An aspartate just short of the target's C-terminus offers a nanobody both a negative charge and a set of hydrogen-bond acceptors. The target is a winged helix-turn-helix transcriptional regulator from Hyphomicrobiales. Every structure and binding outcome here is computed, not measured.

Target: MDEIDPNLFRSQCVLTKSRRAARSVSRHFGRLIKPHGVTPSQASLLFALYGSEAASVSELADGMAIERSALTRNLRLLEESGLVEAQIGGRGGAKAYRLSSIGQAKLMEMVPLWHKAQDALRAKIGEDQWRQMQATLALLADL

Starting nanobody: DVQLQASGGGSVQAGGSLRLSCVASQNISYIGDLGWYRQVPGSQRERVALIVWDVAFYAGSVEGRFTISRDNAKNSIYLQMNNLKPEDSAVYYCRAHNGLQYWGQGTQVTVSS

This is the structural model for those sequences.
């Protein structure tokens, strides 16, 4: 009878561990940005659009490794809130998004909170582990 | 938008060296994720080297032979390729990731026996 040791699933599964880490980090940032009316997922989209020309759904999905349906839903919500705006006639006629002036102002209000959240994690993890974590996350994002 | 211009490819005999350069249109000092990829016709593009700030990673096939570096003052990314082998022949692309992906147009490296 071929059985797998339950400890391999519970202790070593990268799928489970990465999802758990992502949820914990999202709660950490969420506690600081929630008063501004955006979720961690919405905040990360605003960060990706900051300083960029308009980005298509395909470019955002590819860059952030997000399913297109989830991305489209979040972009619609951000558009309804006035934080992003759609631009018709992008590359190949594709719909593209950019930060609105209100969205840019909102993001600027969140910058001190973003620094606070980043600094708190960096202090807790330590400088060397922070650098290695950033590098490892980049590798995992590009599988 | 970040525009990337790769150069430095060419033909070289096995055992030789080449240095690839990639110049970015914007200040790269705030871009953490920079890399070099390569592609042989009919195959998927593969990561050769990645530098995240000051931490570098290499594909096993090139470790010890290739070195990735960045020069933020020159908005440039480099790939030093030593002890080249025929299997290193490919089109090499630089890549930047700042929340979105940006690719250079590529530079051909050909290594003859």
């Amino acid at each position: 009878m071929d059985e797998i040791d339950p400890n391999l699933f519970r202790s070593q599964c990268v799928l489970t561990k990465s999802r758990r880490a992502a949820r914990s980090v999202s709660r950490h940032f969420g506690r600081l940005i929630k008063p501004h009316g955006v979720t961690p997922s919405q905040a990360s989209l605003l960060f990706a659009l900051y300083g960029s020309e308009a980005a298509s759904v395909s470019e955002l999905a590819d860059g952030m490794a997000i399913e297109r349906s989830a991305l489209t839903r979040n972009l619609r919500l951000l558009e309804e809130s006035g934080l992003v705006e759609a631009q018709i006639g992008g590359r190949g006629g594709a719909k593209a998004y950019r930060l609105s002036s209100i969205g840019q102002a909102k993001l600027m209000e969140m910058v001190p909170l973003w620094h606070k959240a980043q600094d708190a994690l960096r202090a807790k993890i330590g400088e060397d582990q922070w650098r290695q974590m950033q590098a490892t996350l980049a590798l995992l994002a590009d599988l | 938008d970040v525009q990337l211009q790769a150069s430095g490819g060419g033909s070289v005999q096995a055992g030789g060296s080449l240095r690839l350069s990639c110049v970015a249109s914007q200040n790269i000092s705030y871009i953490g994720d920079l890399g070099w990829y390569r592609q042989v016709p009919g195959s998927q593009r593969e990561r050769v080297a990645l530098i995240v700030w000051d931490v570098a990673f290499y594909a096993g096939s090139v470790e010890g032979r290739f070195t990735i570096s960045r020069d933020n003052a020159k908005n440039s990314i480099y790939l030093q390729m030593n002890n080249l082998k025929p299997e290193d022949s490919a089109v090499y692309y630089c890549r930047a990731h700042n929340g979105l992906q940006y690719w250079g147009q590529g530079t051909q490296v050909t290594v003859s026996s």

Numbering runs sequentially along each chain, without an antibody scheme. That aspartate, target D142, begins with a hydrogen bond to binder Y37 and salt bridges to binder R47 and R95. The binder's CDR2 lies along the target helix running from R131 to L139, while CDR3 reaches target A55, L60, D62 and G63. Each candidate is compared with the template, meaning the best design so far, and all mutations are in the binder.

## Positions 50 and 57

Do L50Y and F57H together compromise predicted binding relative to the starting template? Yes, they do.

In CDR2, L50 rests against target A138 and L139, and F57 against A135 and L139. The candidate has no reliable pose, so its contacts cannot be read. A tyrosine may be too bulky for this small hydrophobic patch, but either mutation could be responsible.

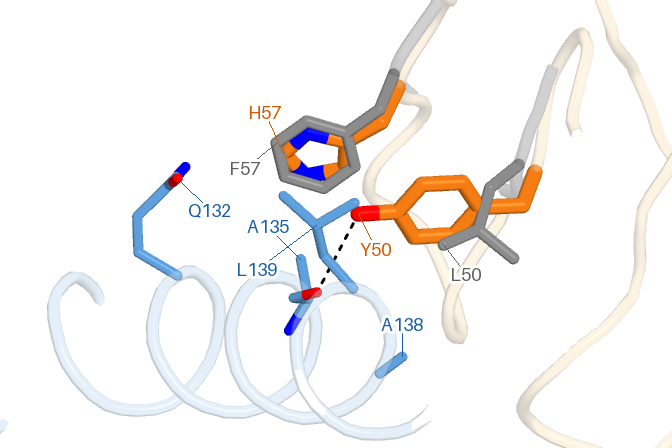
L50Y and F57H beside target A135, A138 and L139, with old side chains in gray, new ones in orange and target residues in blue. In every panel, a dashed line is a polar contact in that particular model; some don't hold up in repeat predictions, and the text doesn't count them.

## Position 57

Is F57N predicted to bind more strongly, more weakly or about the same? More strongly, and it joins the template.

The asparagine gives up the ring's contact with target A135 but still touches L139. Elsewhere, binder R47 now meets L139 and binder V55 reaches target R131. A smaller side chain may let its neighbors settle closer to the helix.

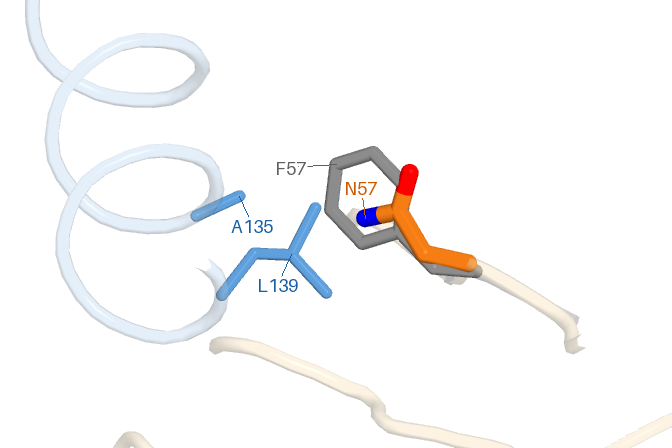
F57N beside target A135 and L139.

## Positions 50 and 52

Does predicted binding go up, go down or stay flat with L50I and V52Y? Down, so the template stays.

I50 keeps target L139 but loses A138, and Y52 covers the same Q134 and A135 as the valine. Binder Q101 gains a hydrogen bond to target D62, but R47 loses its salt bridge and hydrogen bond to D142, and V55 leaves R131. The altered shapes may shift how the binder sits, though their effects cannot be separated.

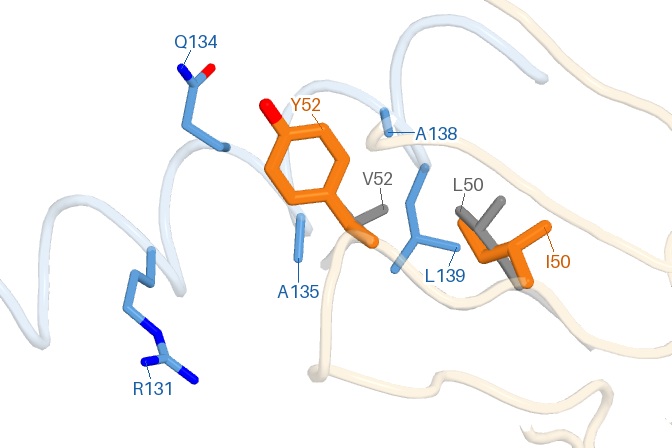
V52Y and L50I beside target Q134, A135, A138 and L139.

## Position 99

Does G99F cost any predicted binding? No, it roughly matches the template, which keeps its glycine.

G99 in CDR3 only grazes target A48, G63 and M64. The phenylalanine lies against target F47 and A48, so there seems to be room for a ring, but the added hydrophobic contact brings no clear benefit.

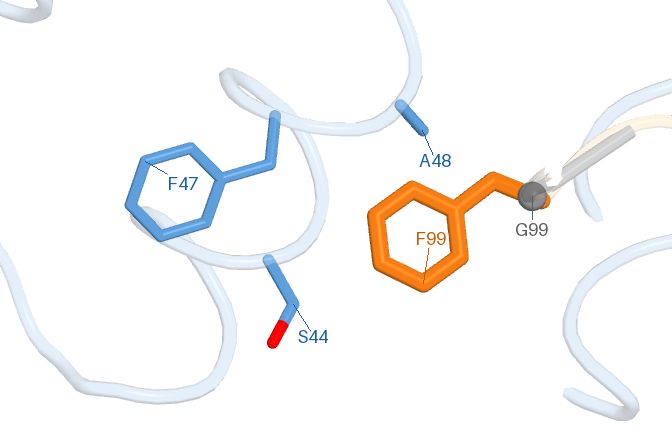
G99F beside target S44, F47 and A48.

## Position 52

Where does V52I fall in the prediction: stronger, weaker or unchanged? Weaker, and valine stays.

Isoleucine keeps target Q134 and A135 and adds A138. Binder D1 and Q101 gain hydrogen bonds to the target's E53 backbone and D62, respectively. Yet binder R47 again loses its salt bridge and hydrogen bond to D142. Even one extra carbon here may nudge the binder enough to disturb a distant charge pair.

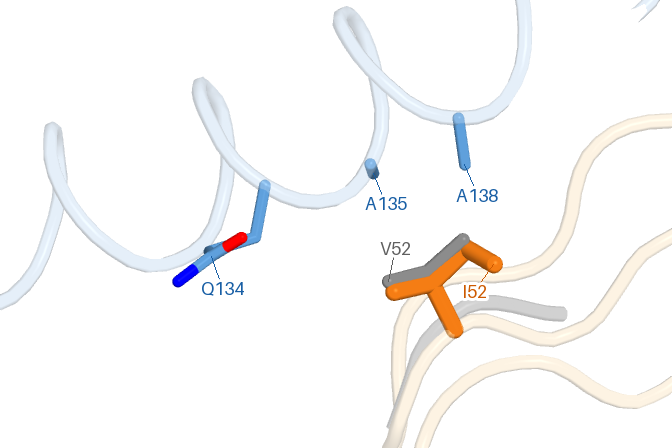
V52I beside target Q134, A135 and A138.

## Position 97

Up, down or flat: what does H97R do to modelled binding? Flat, and the template is unchanged.

Like the histidine, this CDR3 arginine hydrogen-bonds to the backbone of target G63, and it adds a salt bridge to D142. Meanwhile binder Y37 loses its packing against D142, and R47 its hydrogen bond to that residue's backbone. The aspartate is already well attended, so a new partner may simply trade one interaction for another.

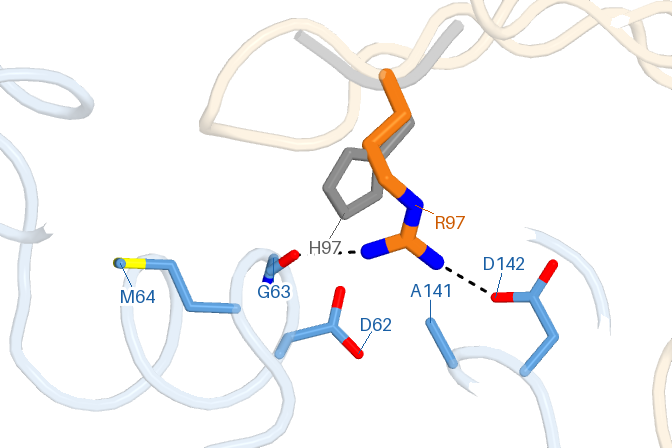
H97R beside target G63 and D142.

## Positions 53 and 55

Do W53F and V55I weaken predicted binding? No, they improve it greatly, and both enter the template.

W53 in CDR2 hardly reaches target R131, whereas F53 lies against both R131 and Q134. I55 meets the same R131, Q132 and A135 as the valine, with a little more hydrocarbon. Binder R47 loses its contact with L139. Arginine and glutamine have nonpolar stems beneath their polar tips, and the pair plausibly covers these better, though neither mutation can claim the gain alone.

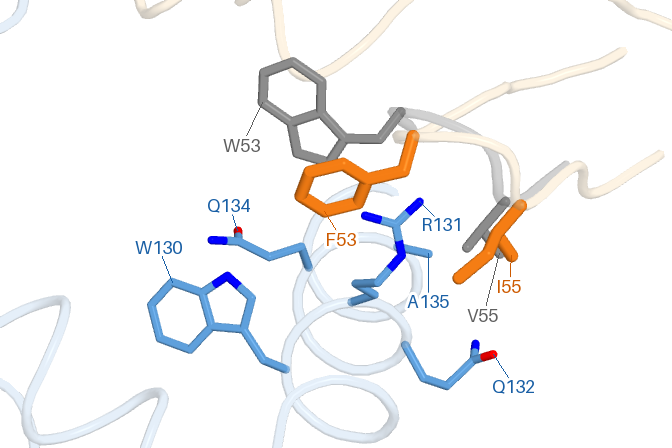
V55I and W53F beside target R131, Q132, Q134 and A135.

## Positions 33 and 52

Do D33L and V52I make a stronger, weaker or equal predicted binder? A far weaker one, and both are dropped.

In the template, D33 of CDR1 just brushes target A138, and V52 sits against Q134 and A135. No dependable pose emerges for the candidate. V52I was unfavorable alone on an earlier template, and a leucine at 33 may add crowding near A138, but its share is unknown.

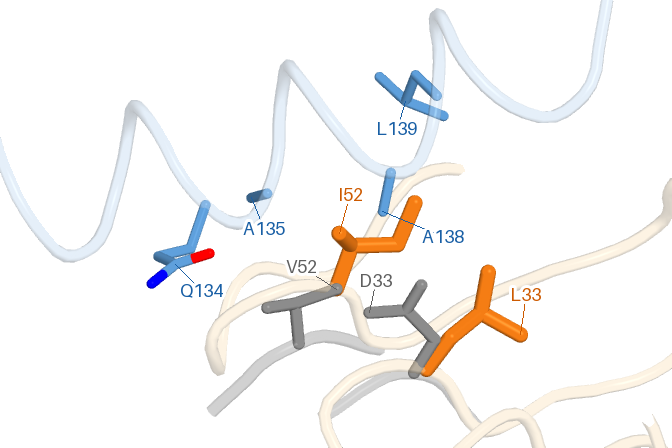
V52I and D33L, laid onto the earlier design's pose, beside target Q134, A135, A138 and L139.

## Positions 53 and 99

With F53N and G99F, is computed binding up, down or flat? Sharply down, and the template stands.

N53 makes a backbone hydrogen bond to target R131 but loses the ring's packing against R131 and Q134. F99 again meets target F47 and A48, while binder R47 touches L139 and Q101 bonds to the D62 backbone. Since G99F alone was about neutral on an earlier template, losing the ring at 53 is the likelier cause.

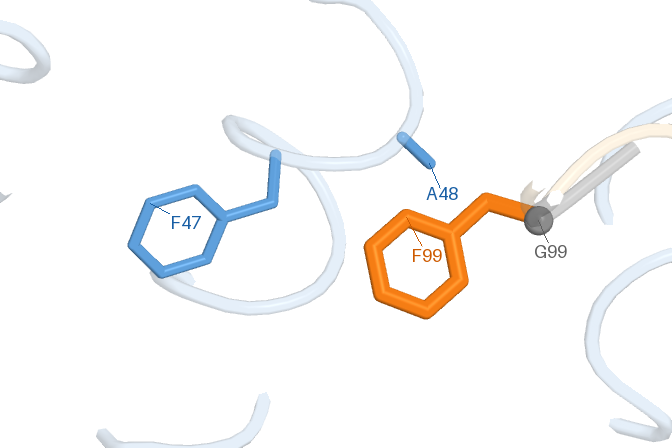
G99F beside target F47 and A48.

## Position 55

Does I55S compromise predicted binding? Yes, severely, so isoleucine stays.

I55 spans target R131, Q132 and A135, whereas serine makes only a faint contact with A135. This single mutation suggests that hydrophobic cover here matters a great deal, and that a short, polar side chain cannot supply it.

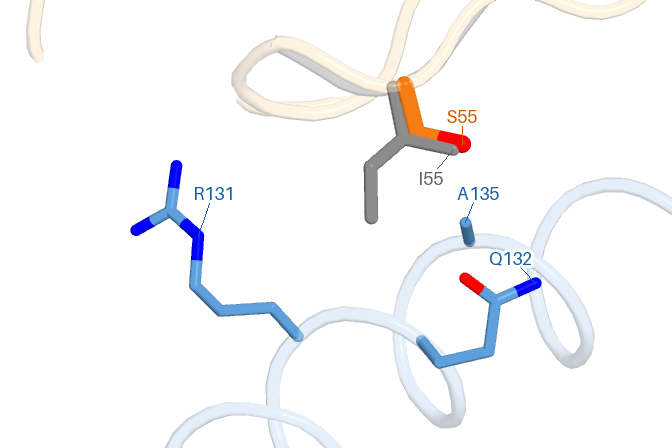
I55S beside target R131, Q132 and A135.

## Positions 54 and 55

Stronger, weaker or unchanged: what is predicted for D54N with I55L? Much weaker, and neither is kept.

D54 in CDR2 forms a salt bridge with target R131, next to where I55 meets the helix. Asparagine removes the charge, and leucine moves the side chain's branch point outward. Either could matter, and with no trustworthy pose the contacts cannot say which.

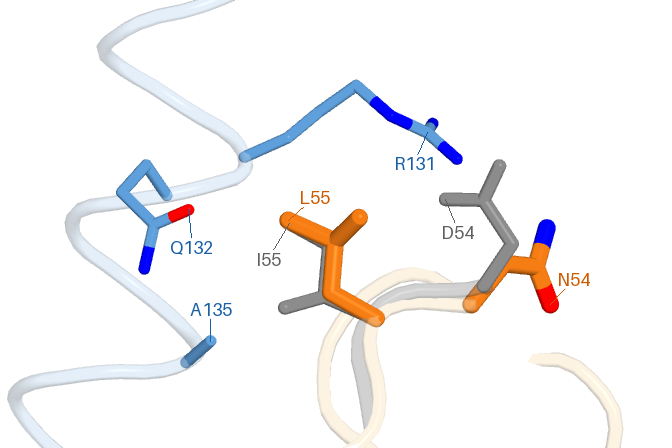
I55L and D54N, laid onto the earlier design's pose, beside target R131, Q132 and A135.

## An aromatic at 55

Does I55F move predicted binding up, down or not at all? Down, leaving the template as it is.

The ring touches the same target R131, Q132 and A135 as isoleucine, and binder D1 gains a hydrogen bond to the backbone of target E53. These contacts do not explain the decline. A flat ring may fit less snugly than a branched chain, although it fares better than serine.

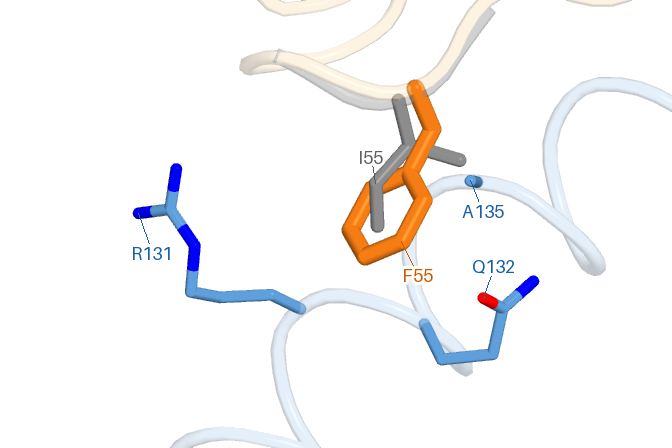
I55F beside target R131, Q132 and A135.

## An aromatic at 97

Does H97W set predicted binding back? No, it is an improvement, and it goes into the template.

Tryptophan keeps the hydrogen bond to the backbone of target G63, as its ring NH would allow. Histidine and arginine make that bond too, so it cannot account for the gain. The larger ring may fill the space better, but no new contact confirms this.

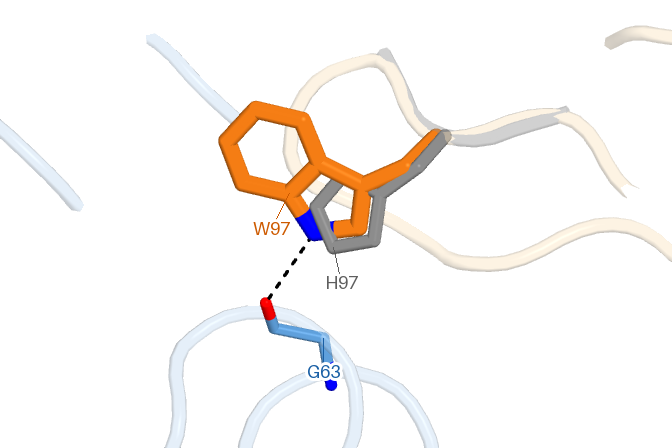
H97W beside target G63.

## Position 54

Is D54V expected to strengthen binding, weaken it or leave it unchanged? It is predicted to weaken it greatly, and aspartate stays.

The salt bridge to target R131 disappears, and valine finds no lasting contact with the target. Binder D1 comes to rest against target E53, which does not compensate. This points to the charge pair as an anchor, consistent with the poor result for the candidate carrying D54N.

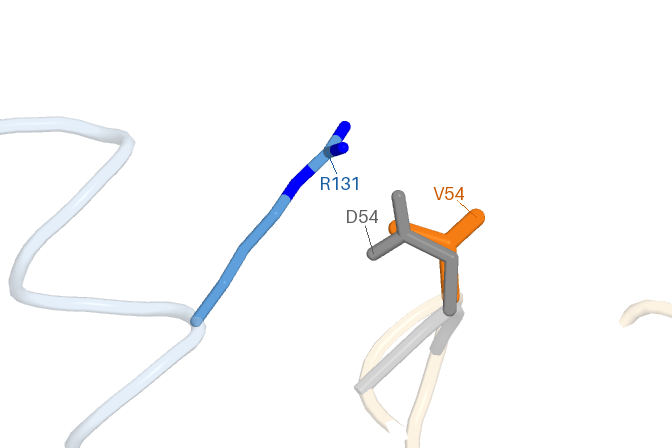
D54V beside target R131.

## Positions 52 and 99

Up, down or flat: how does predicted binding respond to V52P and G99A? Down, and neither is adopted.

P52 trades target Q134 for A138 while keeping A135, and A99 touches target A48. Binder L50 loses A138, and F53 exchanges its packing against R131 for a backbone hydrogen bond. Proline restricts the backbone and may reshape CDR2, although G99A is not tested alone.

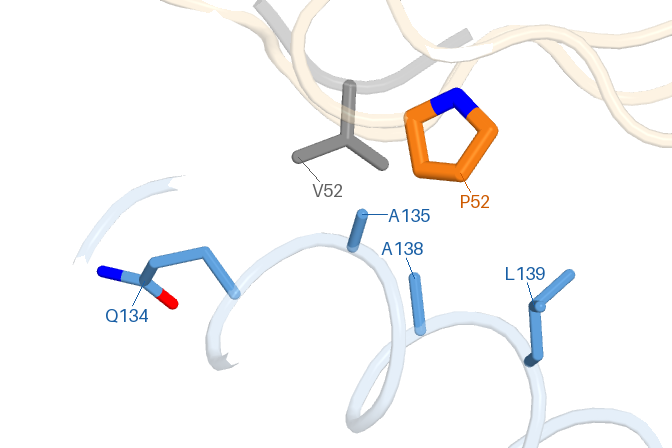
V52P beside target Q134, A135, A138 and L139.

## The resulting design

The best design overall carries W53F, V55I, F57N and H97W. It is predicted to bind far better than the starting nanobody, with a confidently modelled interface.

Final nanobody: DVQLQASGGGSVQAGGSLRLSCVASQNISYIGDLGWYRQVPGSQRERVALIVFDIANYAGSVEGRFTISRDNAKNSIYLQMNNLKPEDSAVYYCRAWNGLQYWGQGTQVTVSS

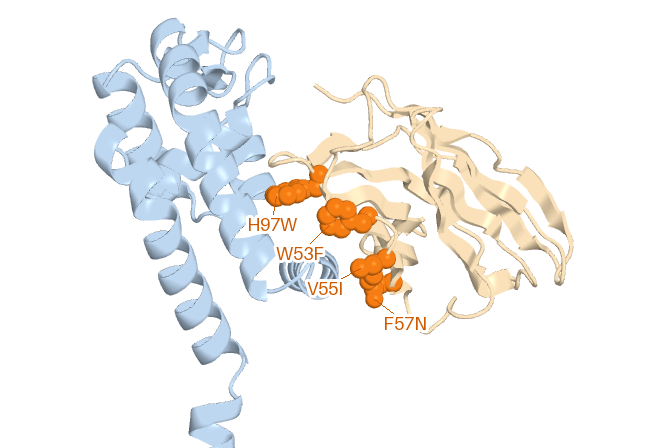
The final complex, with the target in pale blue, the binder in pale orange and side chains that differ from the start as orange spheres.

## What this target wants

The predictions favor a close CDR2 fit along the target helix from R131 to L139. Around target R131, they favor an aspartate at binder 54 for the charge, flanked by phenylalanine at 53 and isoleucine at 55 for nonpolar cover. Further along, they favor keeping binder L50 and V52 against the alanine-rich face, with asparagine in place of phenylalanine at 57.

Target D142 is held by binder Y37 and R47, and another arginine at 97 brings no predicted gain. In CDR3, tryptophan is the preferred partner for the target's G63 backbone, while binder L100 meets target A55 and L60, and Q101 bonds to D62. Position 99 can stay glycine.

The predictions argue against removing the charge at 54, putting serine or phenylalanine at 55, or enlarging 52. With less certainty, because these mutations come in pairs, they also disfavor asparagine at 53, proline at 52, leucine at 33 and replacing L50.